The target is a PilZ domain-containing protein from Croceicoccus, possibly just one domain of it.

Target sequence: MHALLQRKRPSAQARPRRYATAVGLTIPANLRPSGGRGFSTVVHDFSIGGFSGTAAEPLREGTLCWLYVPGIEPLACEVIWWRDNAVGCAFHDLLDFGTYETIVAGCRIPARL

Starting nanobody, numbered sequentially along the chain: QVQLQESGGGLVQAGGSLRLSCAASGSVTRNDLMGWYRQAPGKQRELLASIIGDDFTDYADSVKDRFTISRDNAKNTVYLQINSLKPEDTAVYYCNSVKFRGFRGPDSYWGQGTQVTVSS

Structure prediction before any mutation:
Amino acid sequence: MHALLQRKRPSAQARPRRYATAVGLTIPANLRPSGGRGFSTVVHDFSIGGFSGTAAEPLREGTLCWLYVPGIEPLACEVIWWRDNAVGCAFHDLLDFGTYETIVAGCRIPARL
Amino acid sequence: QVQLQESGGGLVQAGGSLRLSCAASGSVTRNDLMGWYRQAPGKQRELLASIIGDDFTDYADSVKDRFTISRDNAKNTVYLQINSLKPEDTAVYYCNSVKFRGFRGPDSYWGQGTQVTVSS
Repeated sequence: MHALLQRKRPSAQARPRRYATAVGLTIPANLRPSGGRGFSTVVHDFSIGGFSGTAAEPLREGTLCWLYVPGIEPLACEVIWWRDNAVGCAFHDLLDFGTYETIVAGCRIPARL
Repeated sequence: QVQLQESGGGLVQAGGSLRLSCAASGSVTRNDLMGWYRQAPGKQRELLASIIGDDFTDYADSVKDRFTISRDNAKNTVYLQINSLKPEDTAVYYCNSVKFRGFRGPDSYWGQGTQVTVSS
């Protein structure tokens, strides 16, 4: 019963591996650290394994967070790094293709020349 | 590599205004996170405003009604308009650029700073 209501955690290390990245993406979202208040973030370098984005307040490596993208269920993640108003996070579970495609297709910013 | 050059600081009377400029060179694009910070003597450096893309801006509460960040992509320059200046705004103002590199962490670059001094 409880297993049906929880996201399955990865069996491997939580640190991200290199995945295909949707470069040039700008996604308004909300990031909520465990036990803390959520804050607005602008997500960049989005992949099925994780993302980077804006974060004005420092976050410790290993902090559990939830990423809230409008229209998508909350995405569990973990802080990999924070530096100078920016944060990088890894998702606990790789995103399924449908979720990833929905986010990327709805939020791409065209390249300018 | 990224090089940042601030300008536009100086001495100004309380209530006055200045426009700070950050001329960026190298590989800076609108996808990089640009920020303005300041550091007063004896205090820690504080984030004032940031911009990514054309119009995703954020401000510290202490300045959100007086300061405005903007950019001119044709000149590769980021501005900070600082209005209604007070003596407590006296500080060195720094431009920062963060280039995202996915999970490898960011590259972060700083300018040398420009002094703003507000007299009463």

Every structure and binding outcome here comes from computation, not measurement.

Should R30D/L33Y be avoided? Yes, predicted binding drops sharply, so the starting nanobody remains the working design. Both edits lie in CDR1, where R30 only grazes the target's P110 and A111, while L33 packs against its T54 and N85. The variant cannot be placed reliably on the target. Reversing a charge or replacing a leucine with a bulky polar ring could each be responsible.

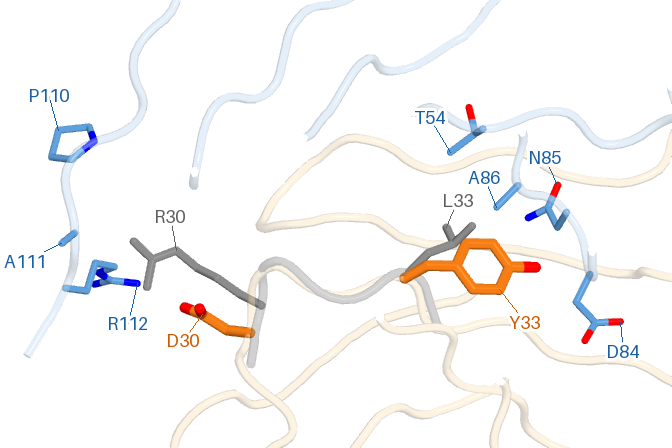
R30D/L33Y is overlaid on the earlier pose near the target's T54, N85, P110 and A111, with old side chains gray, new ones orange and target residues blue. Throughout, dashed lines are the polar contacts of just the one model drawn; only those that persist from model to model count as bonds in the text.

How would you characterise the impact of N31L/F56Y on the bound state? It is predicted to be greatly stabilised, and this becomes the working design. In CDR1, N31 only brushes the target's G24 and H44, whereas L31 packs against G24 and hydrogen-bonds to H44 through its backbone. In CDR2, Y56 keeps the phenylalanine's contacts with the target's T26, P28 and V42. Elsewhere, the binder's Y37 gains a hydrogen bond to the backbone of the target's D84, I52 reaches the target's T54, and the backbone of R104 bonds to the target's W81. Leucine may seat CDR1 more snugly, but the edits share the credit.

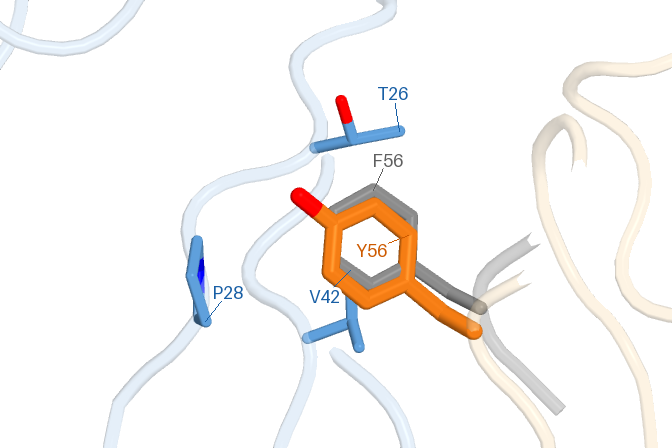
F56Y is shown beside the target's T26, P28 and V42.

Is the N96H/S108T variant expected to bind less well than the working design? Yes, far less well, and it is set aside. At the base of CDR3, N96 lies at the fringe of the target's D84, and S108 hydrogen-bonds to that aspartate. No dependable bound structure emerges after the edits. Threonine retains a hydroxyl, but its extra methyl group or the larger histidine may crowd this spot.

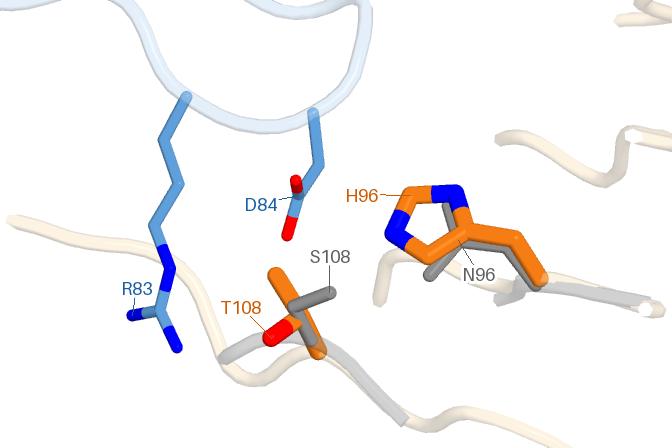
N96H/S108T is overlaid on the earlier pose by the target's R83 and D84.

Should G105S be avoided? No, it boosts predicted binding and joins N31L/F56Y in the working design. The CDR3 glycine makes only glancing contact with the target's W81, while serine packs against it. The backbone of the binder's G102 also gains a hydrogen bond to the target's S52. Meanwhile, the binder's Y37 and S50 lose their hydrogen bonds to the target's D84 and N85, respectively, and I52 leaves the target's T54. A small side chain that meets the tryptophan and restrains the loop plausibly outweighs those losses.

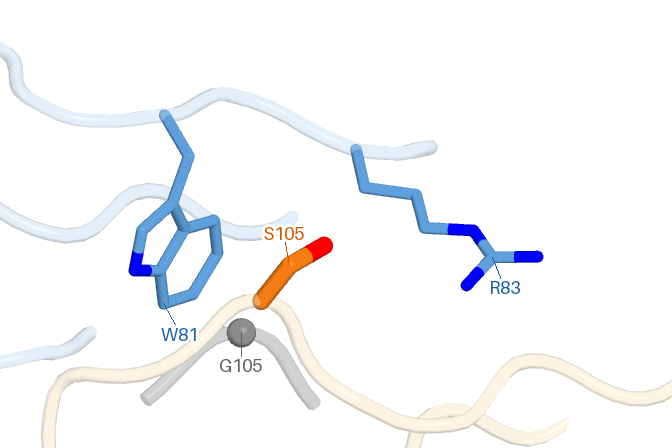
G105S is shown with the target's W81 and R83.

What does L31W/Y56F do to the bound state? It is predicted to destabilise it, so neither edit is kept. W31 preserves the backbone hydrogen bond to the target's H44, but packs on the target's T26 instead of G24. F56 touches the target's T26, P28 and V42 just as tyrosine does. The shift at position 31 suggests that tryptophan is too large for the leucine's place, although this design also removes a hydroxyl at 56.

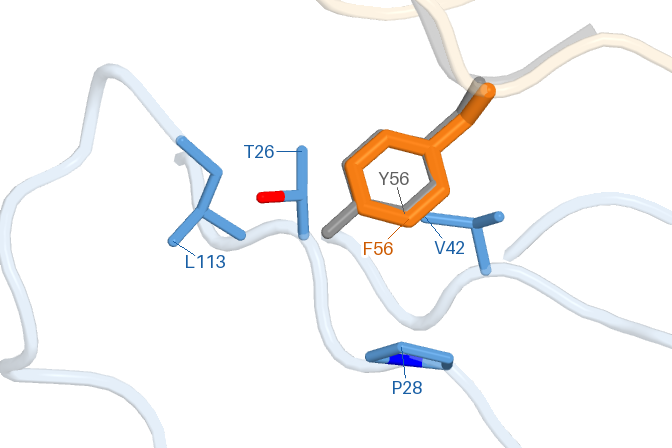
Y56F is shown against the target's T26, P28 and V42.

Is the Y56F/D58N variant predicted to bind less well than the working design? No, about as well, and the working design stays as it is. Again, the ring at 56 covers the target's T26, P28 and V42 with or without its hydroxyl. Nearby in CDR2, residue 58 just skims the target's A56, whether charged or neutral. Unless the edits cancel out, either ring suits this largely nonpolar patch, which points tentatively to position 31 as the source of the previous loss.

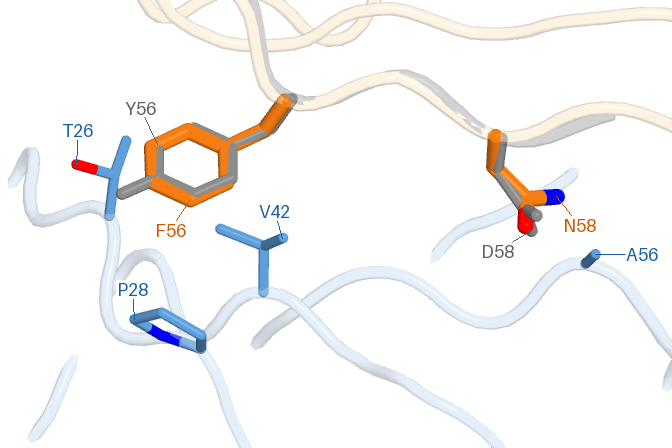
Y56F/D58N is shown with the target's T26, P28, V42 and A56.

Should R30S/T57K be avoided? Not necessarily; it is predicted to be neutral, though it is not carried forward. Neither position 30 in CDR1 nor position 57 in CDR2 keeps up a contact with the target, before or after the edits. Removing a positive charge at one and adding it at the other probably matters little because both lie outside the interface.

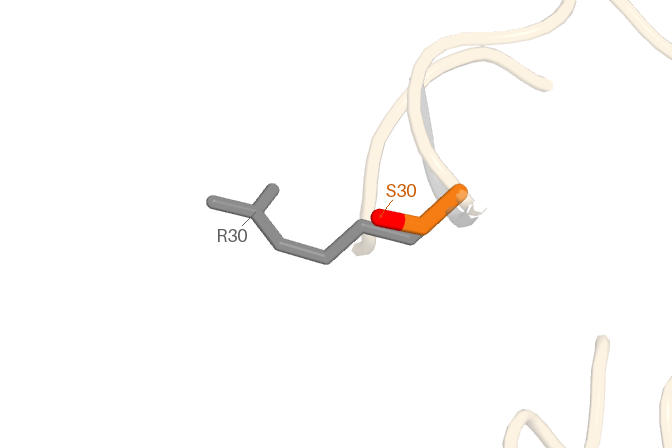
R30S is shown with no target residue near enough to be drawn.

How does I52T/P106F affect the bound state? The modelled complex is severely destabilised, and the pair is discarded. I52 in CDR2 packs against the target's V42. P106 in CDR3 rests on the target's W81 and R83, and its backbone hydrogen-bonds to R83. The variant finds no convincing placement. Threonine offers the valine less nonpolar surface, while phenylalanine adds bulk and removes proline's constraint on the loop, so either edit could do the damage.

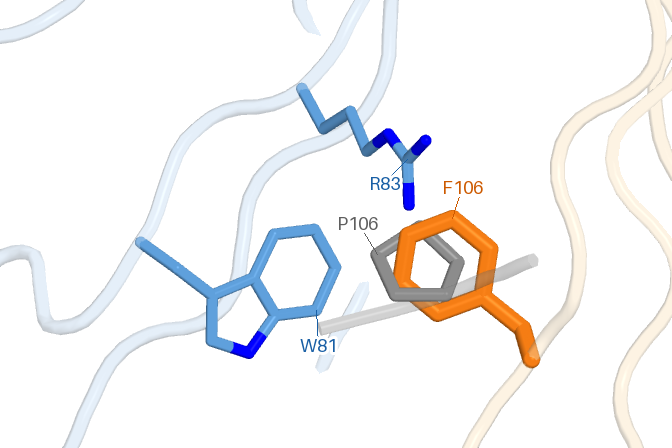
P106F is overlaid on the earlier pose beside the target's W81 and R83.

Would the L33Y/F100Y variant bind less well than the working design? Yes, far less well by prediction, so it is dropped. L33 lies against the target's T54 and N85, and F100 in CDR3 nestles among the target's H44, S52, G53, W81 and A86. With both tyrosines present, the binding position is uncertain. Even an added hydroxyl can be costly if it is buried without a partner, but L33Y also appeared in an earlier unfavourable pair, so the blame cannot be assigned.

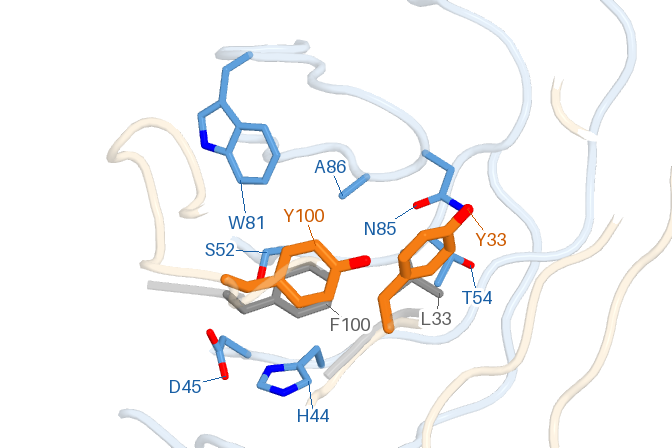
L33Y/F100Y is overlaid on the earlier pose among the target's H44, S52, T54, W81, N85 and A86.

Should F103Q/P106D be avoided? Yes, predicted binding falls steeply, and the working design is unchanged. F103 in CDR3 packs against the target's T21, D45, F46, S47, G50 and F51, with a backbone hydrogen bond to its W81. P106 sits on the target's W81 and R83. The variant yields no trustworthy complex. Aspartate might seem a natural partner for the arginine, but the pair gives up both an aromatic ring and a rigid proline, probably at the expense of packing and loop shape.

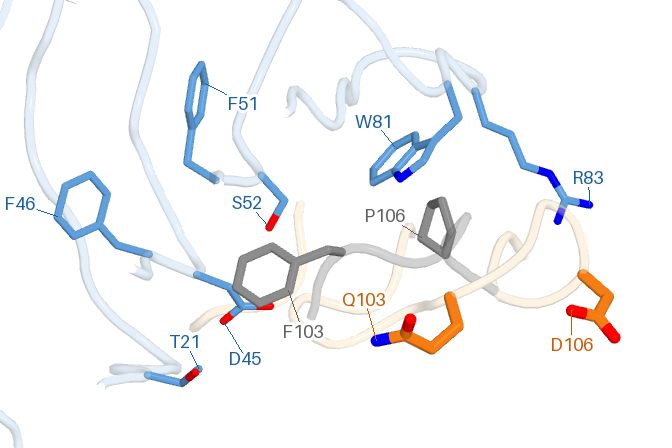
F103Q/P106D is overlaid on the earlier pose near the target's T21, F46, F51, W81 and R83.

How would you describe the effect of F103N on the bound state? It is predicted to be greatly destabilised, so phenylalanine stays. N103 retains the backbone hydrogen bond to the target's W81 but loses all the ring's packing, including that against the target's F46 and F51. This single edit suggests that the backbone bond is not enough, and that the site needs a large nonpolar side chain to fill it.

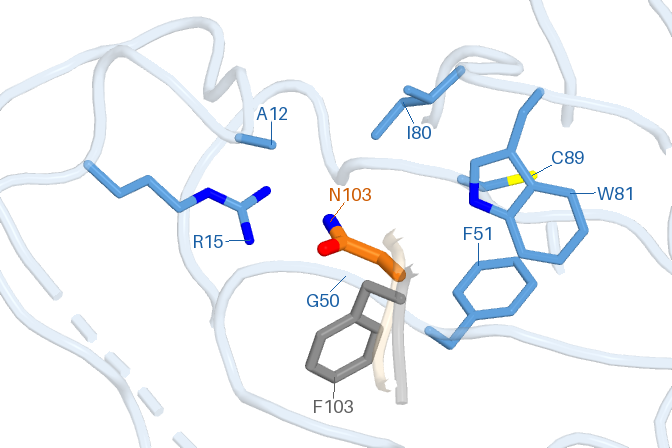
F103N is shown with the target's G50, F51 and W81.

Is the F100H variant expected to bind less well than the working design? Yes, much less well, and it is not kept. The phenylalanine fits between the target's H44, S52, G53, W81 and A86, whereas the histidine variant has no well-defined bound arrangement. Histidine is also flat and aromatic, but it is smaller and more polar, so a ring alone appears insufficient here.

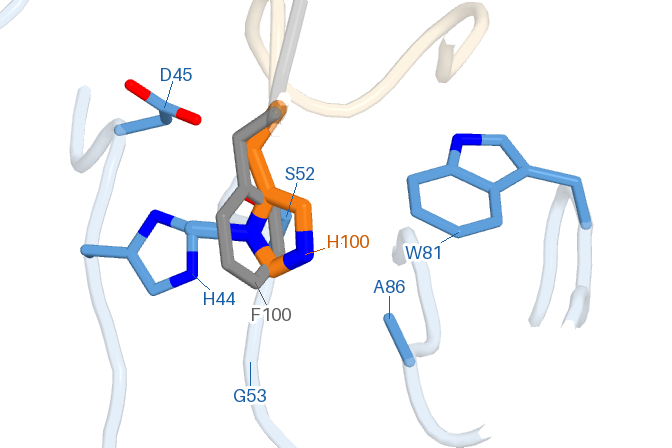
F100H is shown among the target's H44, S52, G53, W81 and A86.

Should L33H be avoided? Yes, it causes a large drop in predicted binding, and leucine is retained. H33 gives up the target's T54 but still packs on its N85, hydrogen-bonding to both the side chain and backbone of that residue. The binder's S50 also bonds to N85, and I52 gains contact with the target's H44 and T54. However, the binder's F103 loses its packing against the target's T21, D45 and F46. The polar ring may shift the nanobody enough to loosen CDR3, a cost that the new hydrogen bonds apparently do not repay.

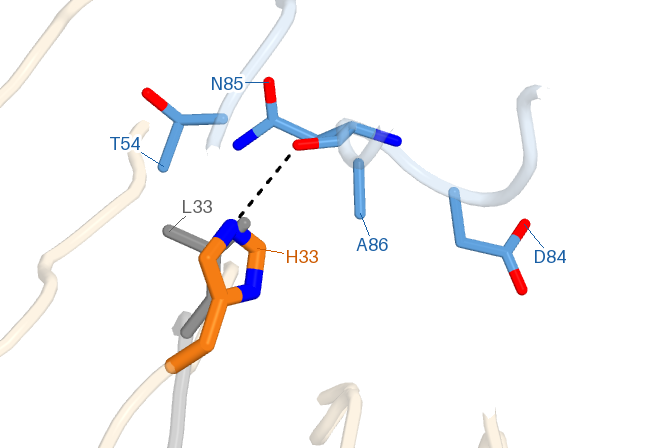
L33H is shown beside the target's T54 and N85.

What impact does F100Q have on the bound state? It is strongly destabilised in the prediction, and the edit is left behind. Glutamine replaces the ring that lies against the target's H44, W81 and their neighbours, and no reliable contacts can be assigned to the variant. Its flexible chain and polar amide are probably poor substitutes for a broad nonpolar face.

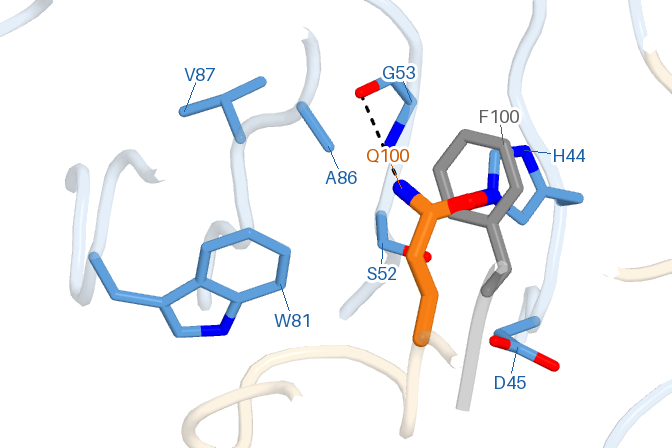
F100Q is shown with the target's H44, S52, G53, W81 and A86.

Is the F100N variant predicted to bind less well than the working design? Yes, by a wide margin, so F100 remains. Asparagine is shorter still than glutamine and would likely leave much of the space between the target's H44, W81 and A86 empty. Again, the variant's placement is unresolved. Every replacement tried here is more polar than phenylalanine, consistent with a site that favours a nonpolar ring.

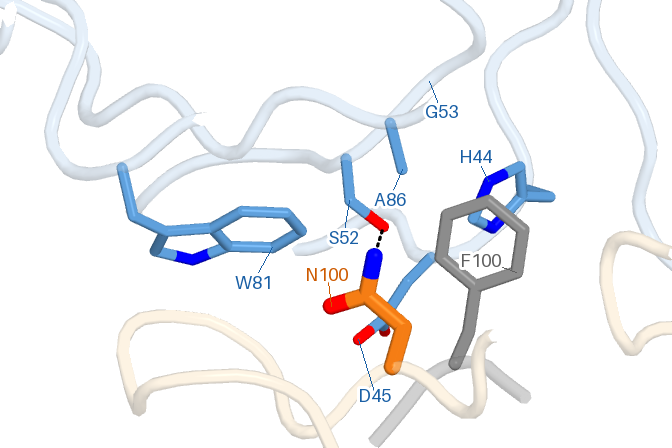
F100N is shown amid the target's H44, S52, G53, W81 and A86.

Should S108Y be avoided? Yes, computed binding is far weaker, and serine is kept. S108 packs against the target's R83 and hydrogen-bonds to its D84, while the tyrosine variant settles into no clear binding position. Tyrosine carries its hydroxyl much farther from the backbone, so it probably cannot reproduce the serine's close fit.

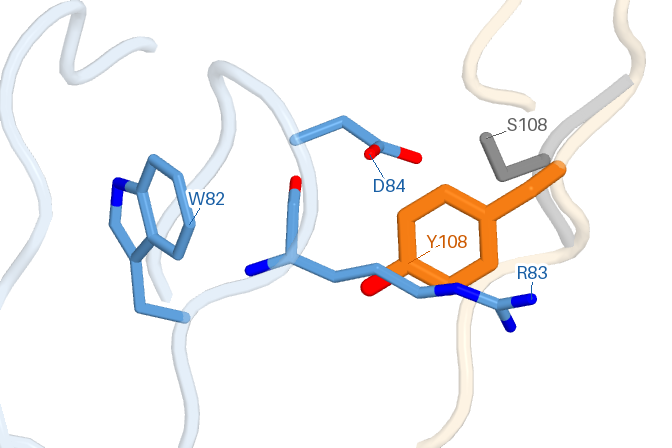
S108Y is overlaid on the earlier pose by the target's R83 and D84.

How would you characterise the impact of N96G on the bound state? It is predicted to be destabilised, so the edit is not adopted. N96 only grazes the target's D84 and N85, and glycine makes no lasting contact. The binder's Y37 gains a hydrogen bond to the target's N85 and I52 reaches its T54, but F103 loses the target's T21 and S108 stops packing on its R83. The asparagine's own contacts explain little; it may instead support the base of CDR3.

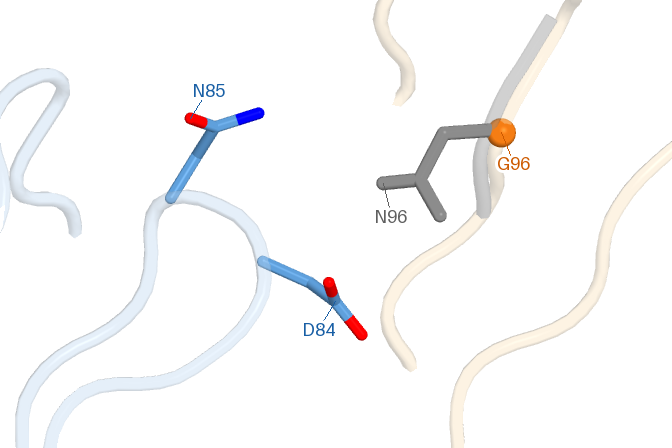
N96G is shown near the target's D84 and N85.

The best design overall carries N31L/F56Y/G105S. It is predicted to bind far better than the starting nanobody, with a confidently modelled interface.

Its sequence: QVQLQESGGGLVQAGGSLRLSCAASGSVTRLDLMGWYRQAPGKQRELLASIIGDDYTDYADSVKDRFTISRDNAKNTVYLQINSLKPEDTAVYYCNSVKFRGFRSPDSYWGQGTQVTVSS

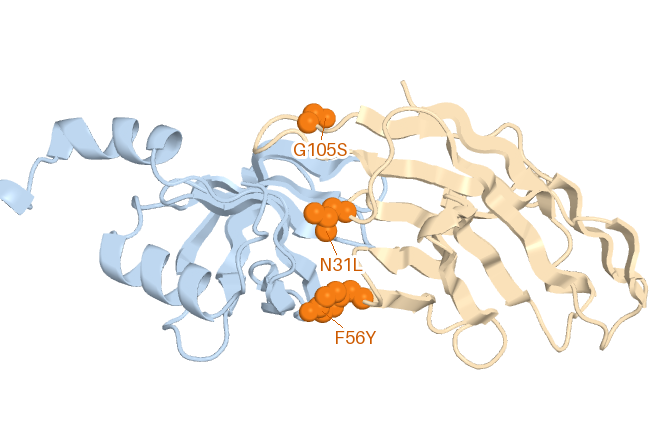
The whole final complex is shown with the target pale blue, the binder pale orange and the side chains that differ from the start as orange spheres.

For this target, the predictions favour a CDR3 anchored by phenylalanine at 100, against the target's H44, W81 and A86, and at 103, against its F46 and F51. They favour a small serine at binder position 105 beside the target's W81, and another at 108 to hydrogen-bond with its D84. Asparagine at binder position 96 is worth keeping, as is proline at 106, though the proline was only changed in paired edits.

Outside CDR3, the favoured binder has leucine at 33 against the target's T54 and N85, and an unedited framework L47 against its A56 and N85. On evidence from paired edits, it also has leucine at 31 by the target's G24, isoleucine at 52 on its V42, and either aromatic ring tried at 56 over its T26, P28 and V42. Binder positions 30, 57 and 58 appear more tolerant. The predictions argue against polar replacements at 33, 100 and 103, extra bulk at 108, and new hydrogen bonds that come at the cost of F103's packing.